# An antibody Fv against the molybdopterin synthase sulfur carrier subunit

A glycine, the second of a pair, forms the very tip of the target, the molybdopterin synthase sulfur carrier subunit of Prochlorococcus marinus. All structures and binding effects described here were predicted by computation, not measured.

Target: MKNNTSQIKVLLFAELSEKYGWDEKYLSLDLIEDKKAKSILKHININVAHQSIIVAINKEISSLEATVKDNDEVAFMPIFTGG

Starting Fv: VH: EVQLVESGGGLVQPGGSLRLSCAASGFDSSSSLDNWVRQAPGKGLEWVGEIYTIGNASTTHYAESVKGRFTISRDDSKNSLYLQMNSLKTEDTAVYYCAREPITYTGGGYKISRDAPWGQGTTVTVSS VL: DIVMTQTPLSLSVTPGQPASISCKSSQSLEDGDDRDFLNWVLQKPGQSPQRLIYEASNRLSGVPDRFSGSGSGTDFTLKISRVEAEDVGVYYCMQTYDYLTFGQGTKLEIK

The two are predicted to dock like this:
Amino acid sequence: MKNNTSQIKVLLFAELSEKYGWDEKYLSLDLIEDKKAKSILKHININVAHQSIIVAINKEISSLEATVKDNDEVAFMPIFTGG
Amino acid sequence: EVQLVESGGGLVQPGGSLRLSCAASGFDSSSSLDNWVRQAPGKGLEWVGEIYTIGNASTTHYAESVKGRFTISRDDSKNSLYLQMNSLKTEDTAVYYCAREPITYTGGGYKISRDAPWGQGTTVTVSS
Amino acid sequence: DIVMTQTPLSLSVTPGQPASISCKSSQSLEDGDDRDFLNWVLQKPGQSPQRLIYEASNRLSGVPDRFSGSGSGTDFTLKISRVEAEDVGVYYCMQTYDYLTFGQGTKLEIK
């Protein structure tokens, strides 16, 4: 179908959006070799510990090890230590 | 204020099953990062797995040594965390501890507490 | 998996003297905000584990200020400025960057 439109929508929330200067981007899924949510973060140069981030795929909480598909919406939300 | 009590340990034969419970008091969050950790007799601490819950949605991850045999779940109505252990092996013999770290949302973001204590542990012995 | 290596594995200390425990990780525990996801855990004889320090250097409430953590990246140190009798037990470093992994433990004894 649209091979050159195989893509995902990536959303950053809260302090992630402020720190990196954007809240929404479209990425080519072909650039994400293993198709995992974790690899999206690596591709866009966001370095976070597993327990410092929440990932949602199509508005449902998921894990960094989850496989992402064409046209998925992948949202990243930070967790901060209290105080 | 937060107290965690593990229970459900006992003696079981290889291949058997046990369900461990971790009852919480003073813990009042629907979101949390929860872990099971074990300690074989005379050995160090070993991670077993996690359940990571935001609202009503949860994800789980397990150490390779227990994957496919152990399942972590929780029951918010009982404020409890569970570890279902199936196909038990002698190397699963250990004291099992739970650790629960509540996550709260305060308008400006999610925050996780590192203050929560570990439970007292419950002993599982797998022996024929 | 991230491997955590502690040295020494056993430490015998005269009361009132300092103690130092080293922990090295097989990869960096530092995130993009310069936080190091390294914790120190103490298990006193006959007791369950208790966290002393999170994010390399932050003491939990109730932990005496004679305990201090330092280091970054892959190299971390726990120091006890003056060892007391109640400090005996096994000390573990624990990474929380990518799930959990523990060091082998360091047994602290009083001479």

Binder residues carry H: (heavy) or L: (light), and target residues have no prefix. Numbering is sequential along each chain. The template means the best design so far, and substitutions were carried forward only where stated.

Initially, CDR-H3 paired its backbone with F80 and G82 in the target's tail, and CDR-H2 covered I54 and I61. The light chain lay along the N47–Q51 loop and reached K19 on a neighboring helix.

## The tail and the helix edge

With H:I112L/R114A, predicted binding came out stronger than for the starting template. H:L112 kept the backbone hydrogen bonds to F80 and G82 but packed against Q51 instead of I79. H:A114 traded arginine's contacts with Q51 and T81 for a backbone bond to G82, while H:D115 and L:Y54 reached G83. Removing the long side chain may have let the tail settle, although neither substitution was tested alone. Both entered the template.

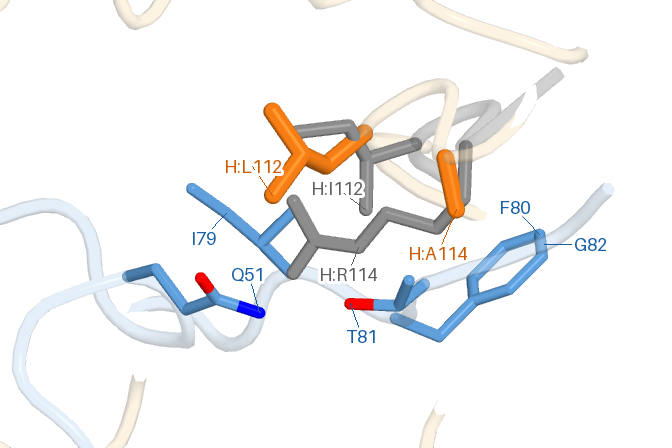
H:I112L/R114A beside Q51 and I79–G82, with old side chains gray, new ones orange and target residues blue. The close-ups each come from a single predicted structure, whose polar contacts are dashed; the description keeps to bonds found in a majority of the models.

L:G32E was predicted to make the Fv a looser binder than the template. Glutamate preserved glycine's backbone bonds to K19 and N47 and added packing against K19, Y20, I46 and N47. It formed no salt bridge with K19, so partly burying its charge may have cost more than the packing returned.

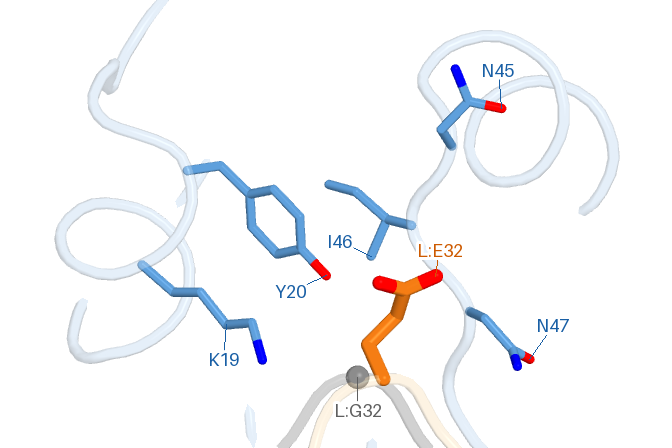
L:G32E beside K19, Y20, I46 and N47.

## The N47–Q51 loop and its surroundings

L:Y97H/Y99I left the Fv a weaker predicted binder. Histidine retained the contact with A49 and the backbone bond to H50, but lost tyrosine's hold on N47 and V48. Isoleucine no longer rested against H50, and L:G32 lost its bond to N47. The smaller side chains probably covered this loop less well, though their effects could not be separated.

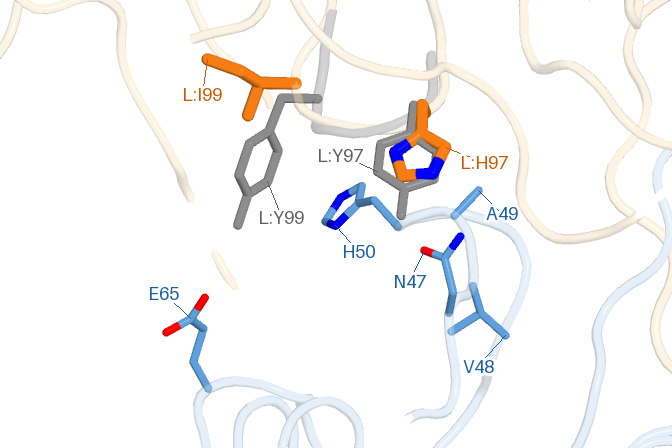
L:Y97H/Y99I with N47–H50 and E65.

The binder was next changed by L:F37Y/T96S, with no net effect on computed binding. Tyrosine still packed against A49 and Q51 and added a hydrogen bond to S52. Serine, like threonine, only grazed A49 and Q51. The new bond may simply have replaced one to water.

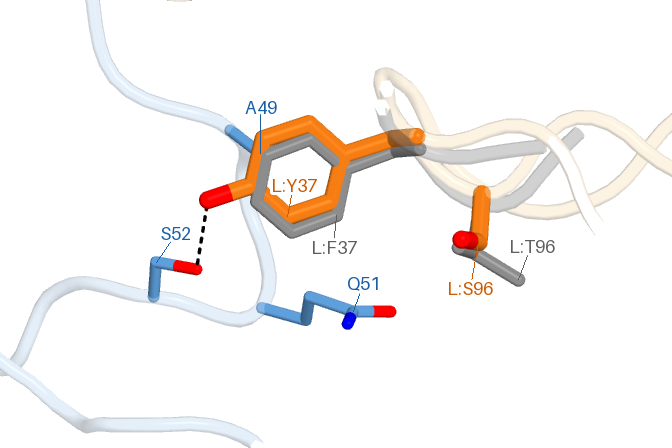
L:F37Y/T96S near A49, Q51 and S52.

For L:Y97W, the predicted effect on binding was null. Tryptophan kept the contacts with V48, A49 and the H50 backbone, and lay against N47 instead of hydrogen bonding to it. Its broader ring perhaps offset the loss of that bond and those made by L:G32.

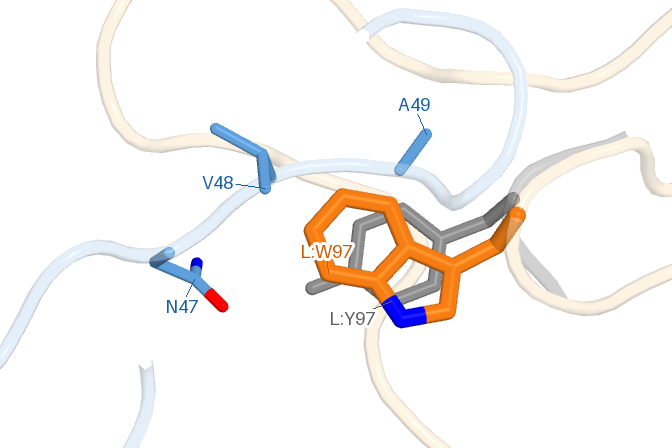
L:Y97W against N47, V48 and A49.

After H:K111S and L:Y54L, the modelled interface was plausibly as stable as before. Serine gave up lysine's packing against F80 and G82, and leucine lost tyrosine's contacts along T81–G83. New packing from H:Y52 to I79 and H:T59 to S62 may have compensated, or the lost contacts may have contributed little.

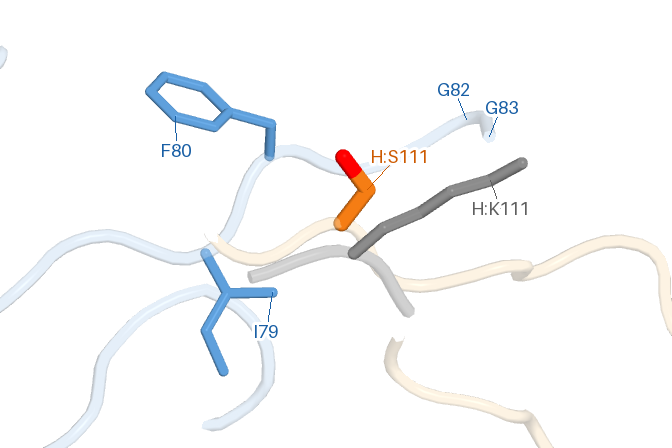
H:K111S beside I79, F80, G82 and G83.

With H:Y110F/K111L and L:F37S/Y97V, predicted binding came out about equal to the template's. H:F110 kept tyrosine's contacts and added I61, whereas H:L111 only brushed the tail. L:S37 let go of A49 and Q51, and L:V97 lost most of its hold on N47–H50. H:L33 and H:Y52 gained packing against Q51, but the contacts did not fully explain why such losses were tolerated.

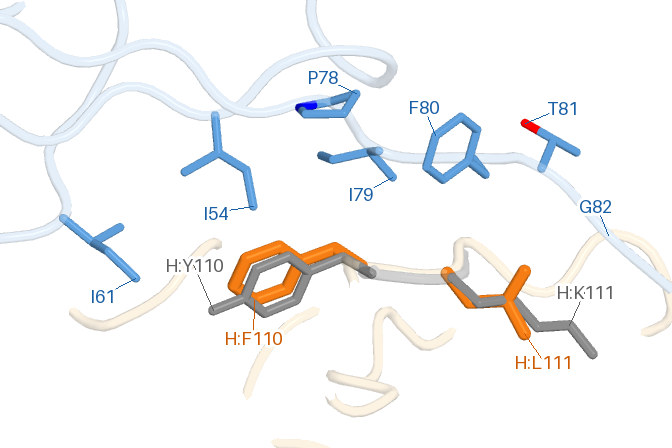
H:Y110F/K111L with I54, I61 and P78–G82.

## The helix face

L:G32Y was predicted to make the Fv a tighter binder than the template. Where glycine had offered only backbone, tyrosine packed against E15, L16, K19, Y20, N47 and V48. The backbone bond to N47 survived, though the one to K19 did not. Given the result with glutamate, this partly hydrophobic surface between helix and loop seemed to prefer a neutral ring to an acid. The substitution joined the template.

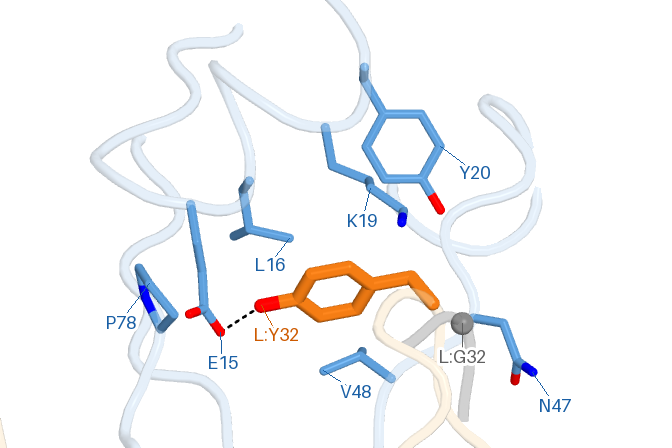
L:G32Y among E15, L16, K19, Y20, N47 and V48.

## The heavy-chain side and the flanks of the tail

H:E50L/Y110M/K111V/L112S left a weaker binder in the prediction. H:L50 lost glutamate's hydrogen bond and packing with the target's H50. H:M110 and H:S112 maintained the backbone pairing with the tail, but serine lost leucine's contact with Q51, and H:V111 only skimmed the tail. Poorer coverage of H50 and Q51 was a plausible cause, with no single substitution isolated.

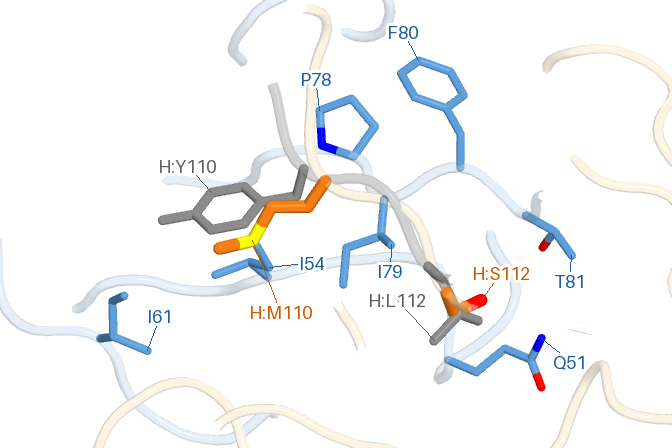
H:Y110M/L112S near Q51, I54, I61, I79 and F80.

The next design introduced H:T59S and L:Y54H, and no net change in expected binding followed. Serine loosened the contact with S63, while histidine stayed against T81 and G82 but lost G83. As with leucine at L:54, tyrosine's bond to the terminal glycine appeared dispensable.

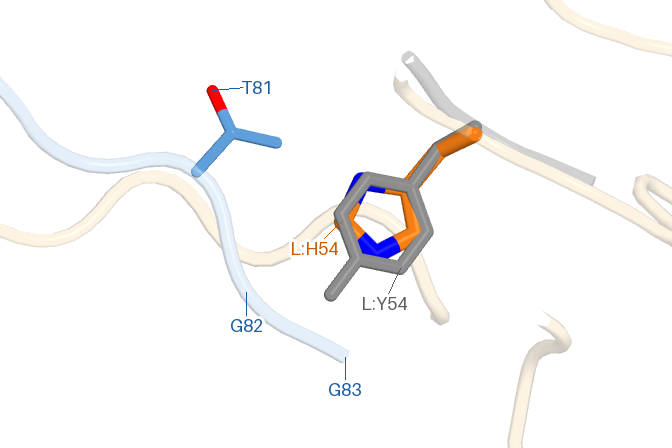
L:Y54H alongside T81, G82 and G83.

The computed effect of H:G109R on binding was neutral. Glycine had made no lasting contact, whereas arginine formed a salt bridge with E15 and leaned on F80. The cost of ordering and desolvating a flexible, charged side chain may have cancelled that gain.

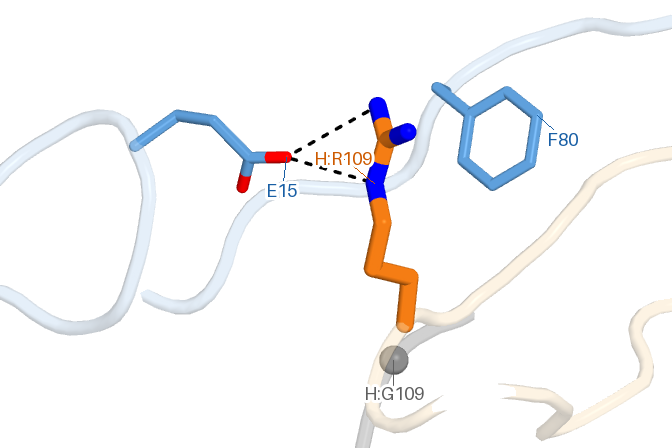
H:G109R with E15 and F80.

## The I61–S63 loop and the I54/I79 patch

After H:A57F and L:R35N/F37H/Y99F, the modelled interface was plausibly more stable. H:F57 extended alanine's contact with I61 across S62 and S63. L:N35 dropped arginine's glancing contacts, L:H37 kept A49 but lost Q51 and S52, and L:F99 still packed against H50. The wider aromatic cover at H:57 offered one explanation, but the substitutions were not tested separately. All four were carried forward.

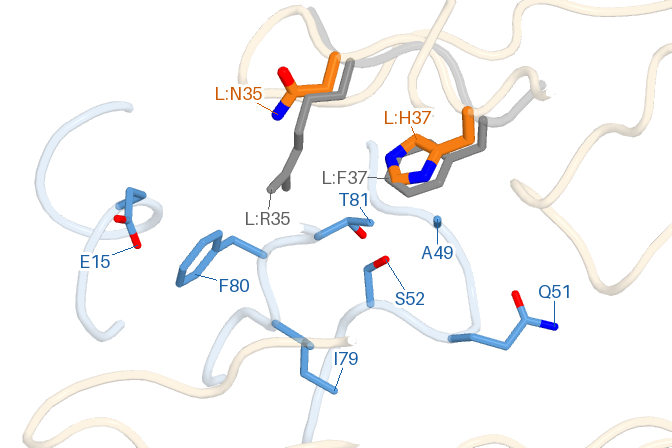
L:R35N/F37H near A49, Q51, S52, I79 and F80.

With H:G108A/Y110F, computed binding came out level with the template. Alanine lost only a faint contact with A14. Phenylalanine preserved the packing against I54 and I79 and the backbone bond to F80, suggesting that this nonpolar patch had little use for the hydroxyl.

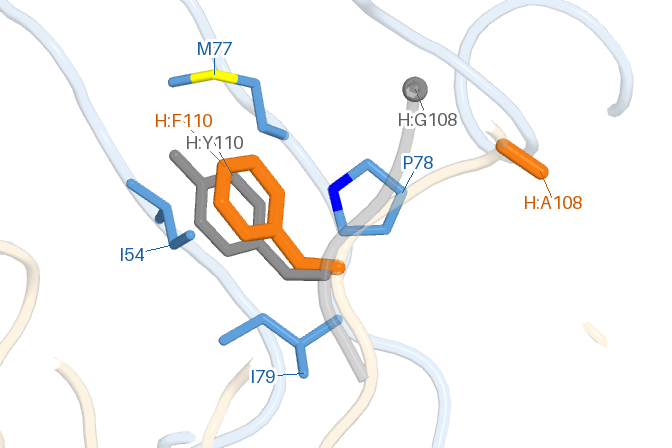
H:G108A/Y110F with I54, M77, P78 and I79.

## CDR-L3 at V48 and A49

L:Y97V was predicted to make the Fv a looser binder than the template. Tyrosine had packed against V48 and A49 and hydrogen bonded to the backbones of V48 and H50, while valine scarcely reached the loop. The K19 salt bridge also shifted from L:D33 to L:D34. A large ring seemed to matter in this template, though the earlier tolerance of valine among other substitutions suggested a dependence on context.

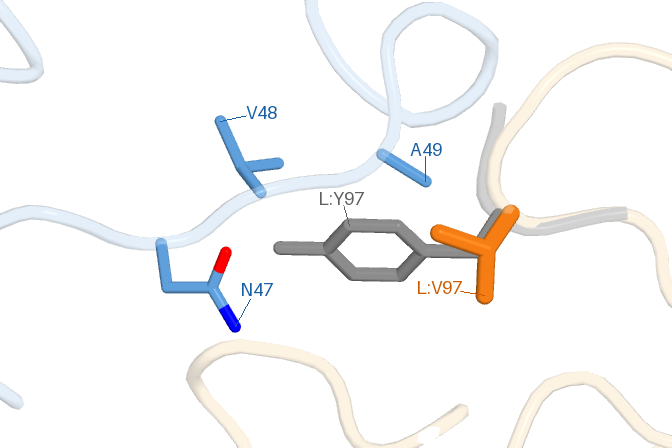
L:Y97V facing N47, V48 and A49.

H:D115E with L:Y97W left an equally good predicted binder. Glutamate touched G83 as aspartate had, and H:K111 gained a bond to that residue's backbone. Tryptophan lost the hydrogen bond to V48 but covered N47–A49 and kept the H50 backbone pairing, again pointing to the ring more than the hydroxyl.

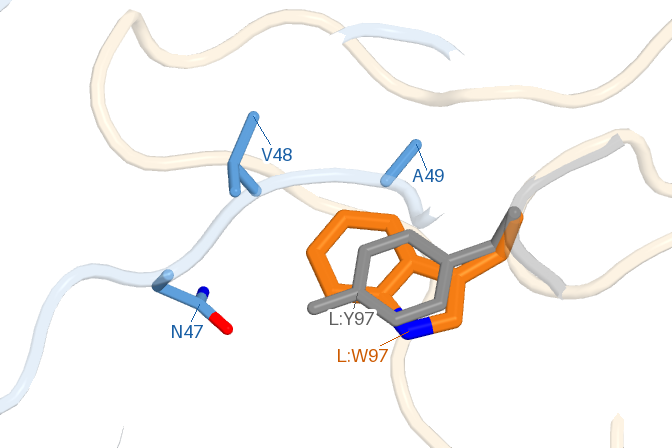
L:Y97W beside N47, V48 and A49.

## Around Q51, I79 and T81

The template was then altered by H:Y52F and L:H37F, with no net effect on modelled binding. H:F52 lost the hydroxyl's bond to the I53 backbone, stayed against I79 and gained Q51. L:F37 added S52 to its A49 contact, and L:E55 bonded to T81. These gains perhaps balanced the missing bond.

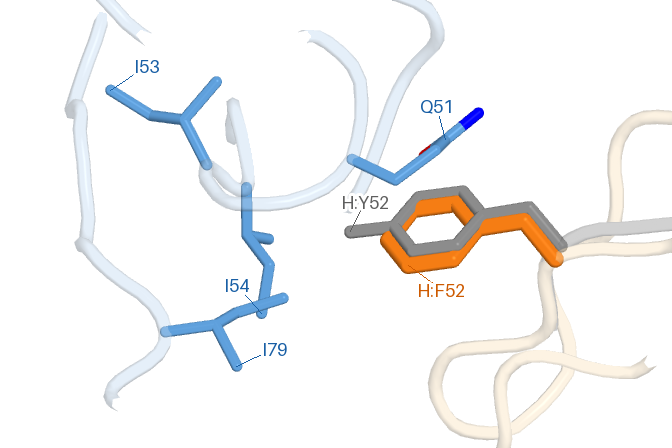
H:Y52F among Q51, I53, I54 and I79.

For H:Y110F with L:E55L, the predicted effect on binding was null. Phenylalanine again reproduced tyrosine's contacts. Leucine packed against T81, which glutamate had only grazed, and H:L112 regained Q51. Extra nonpolar contact with these polar residues apparently offered little.

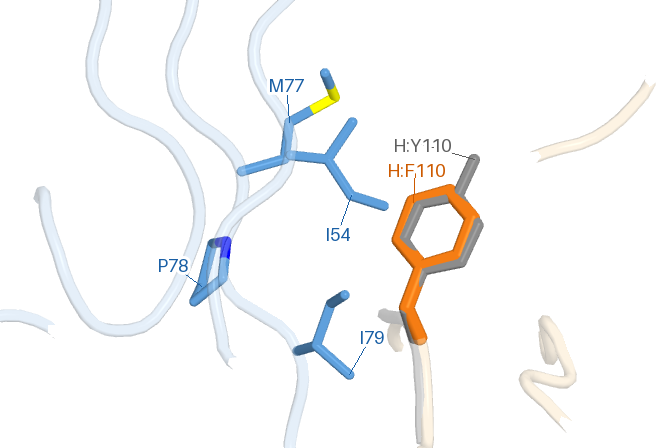
H:Y110F next to I54, M77, P78 and I79.

## The whole interface

The best design carried H:A57F/I112L/R114A and L:G32Y/R35N/F37H/Y99F. It was predicted to bind far better than the starting Fv, and its interface was modelled with confidence.

Final Fv: VH: EVQLVESGGGLVQPGGSLRLSCAASGFDSSSSLDNWVRQAPGKGLEWVGEIYTIGNFSTTHYAESVKGRFTISRDDSKNSLYLQMNSLKTEDTAVYYCAREPITYTGGGYKLSADAPWGQGTTVTVSS VL: DIVMTQTPLSLSVTPGQPASISCKSSQSLEDYDDNDHLNWVLQKPGQSPQRLIYEASNRLSGVPDRFSGSGSGTDFTLKISRVEAEDVGVYYCMQTYDFLTFGQGTKLEIK

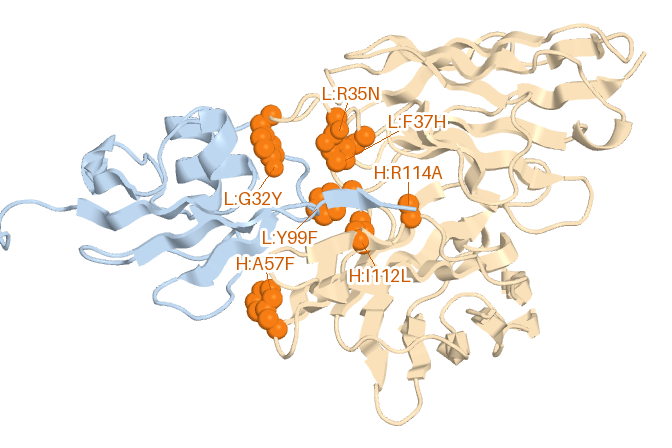
The final complex, with the target pale blue, the binder pale orange and side chains that differ from the start as orange spheres.

The predictions favored a binder that held the tail through backbone bonds from H:110, H:112 and H:114 to F80 and G82, with leucine at H:112 and a small residue at H:114 favored as a pair. Either tyrosine or phenylalanine at H:110 served to cover I54 and I79. On the light chain, the clearest preferences were tyrosine at L:32, between helix and loop, and tyrosine or tryptophan at L:97, over V48 and A49. Phenylalanines at H:57, across I61–S63, and at L:99, against H50, were supported only as part of a group.

The predictions argued against glutamate at L:32, against valine alone at L:97, and against combinations that stripped contacts from N47–Q51. Extra polar bonds to S52 or E15 brought no predicted gain.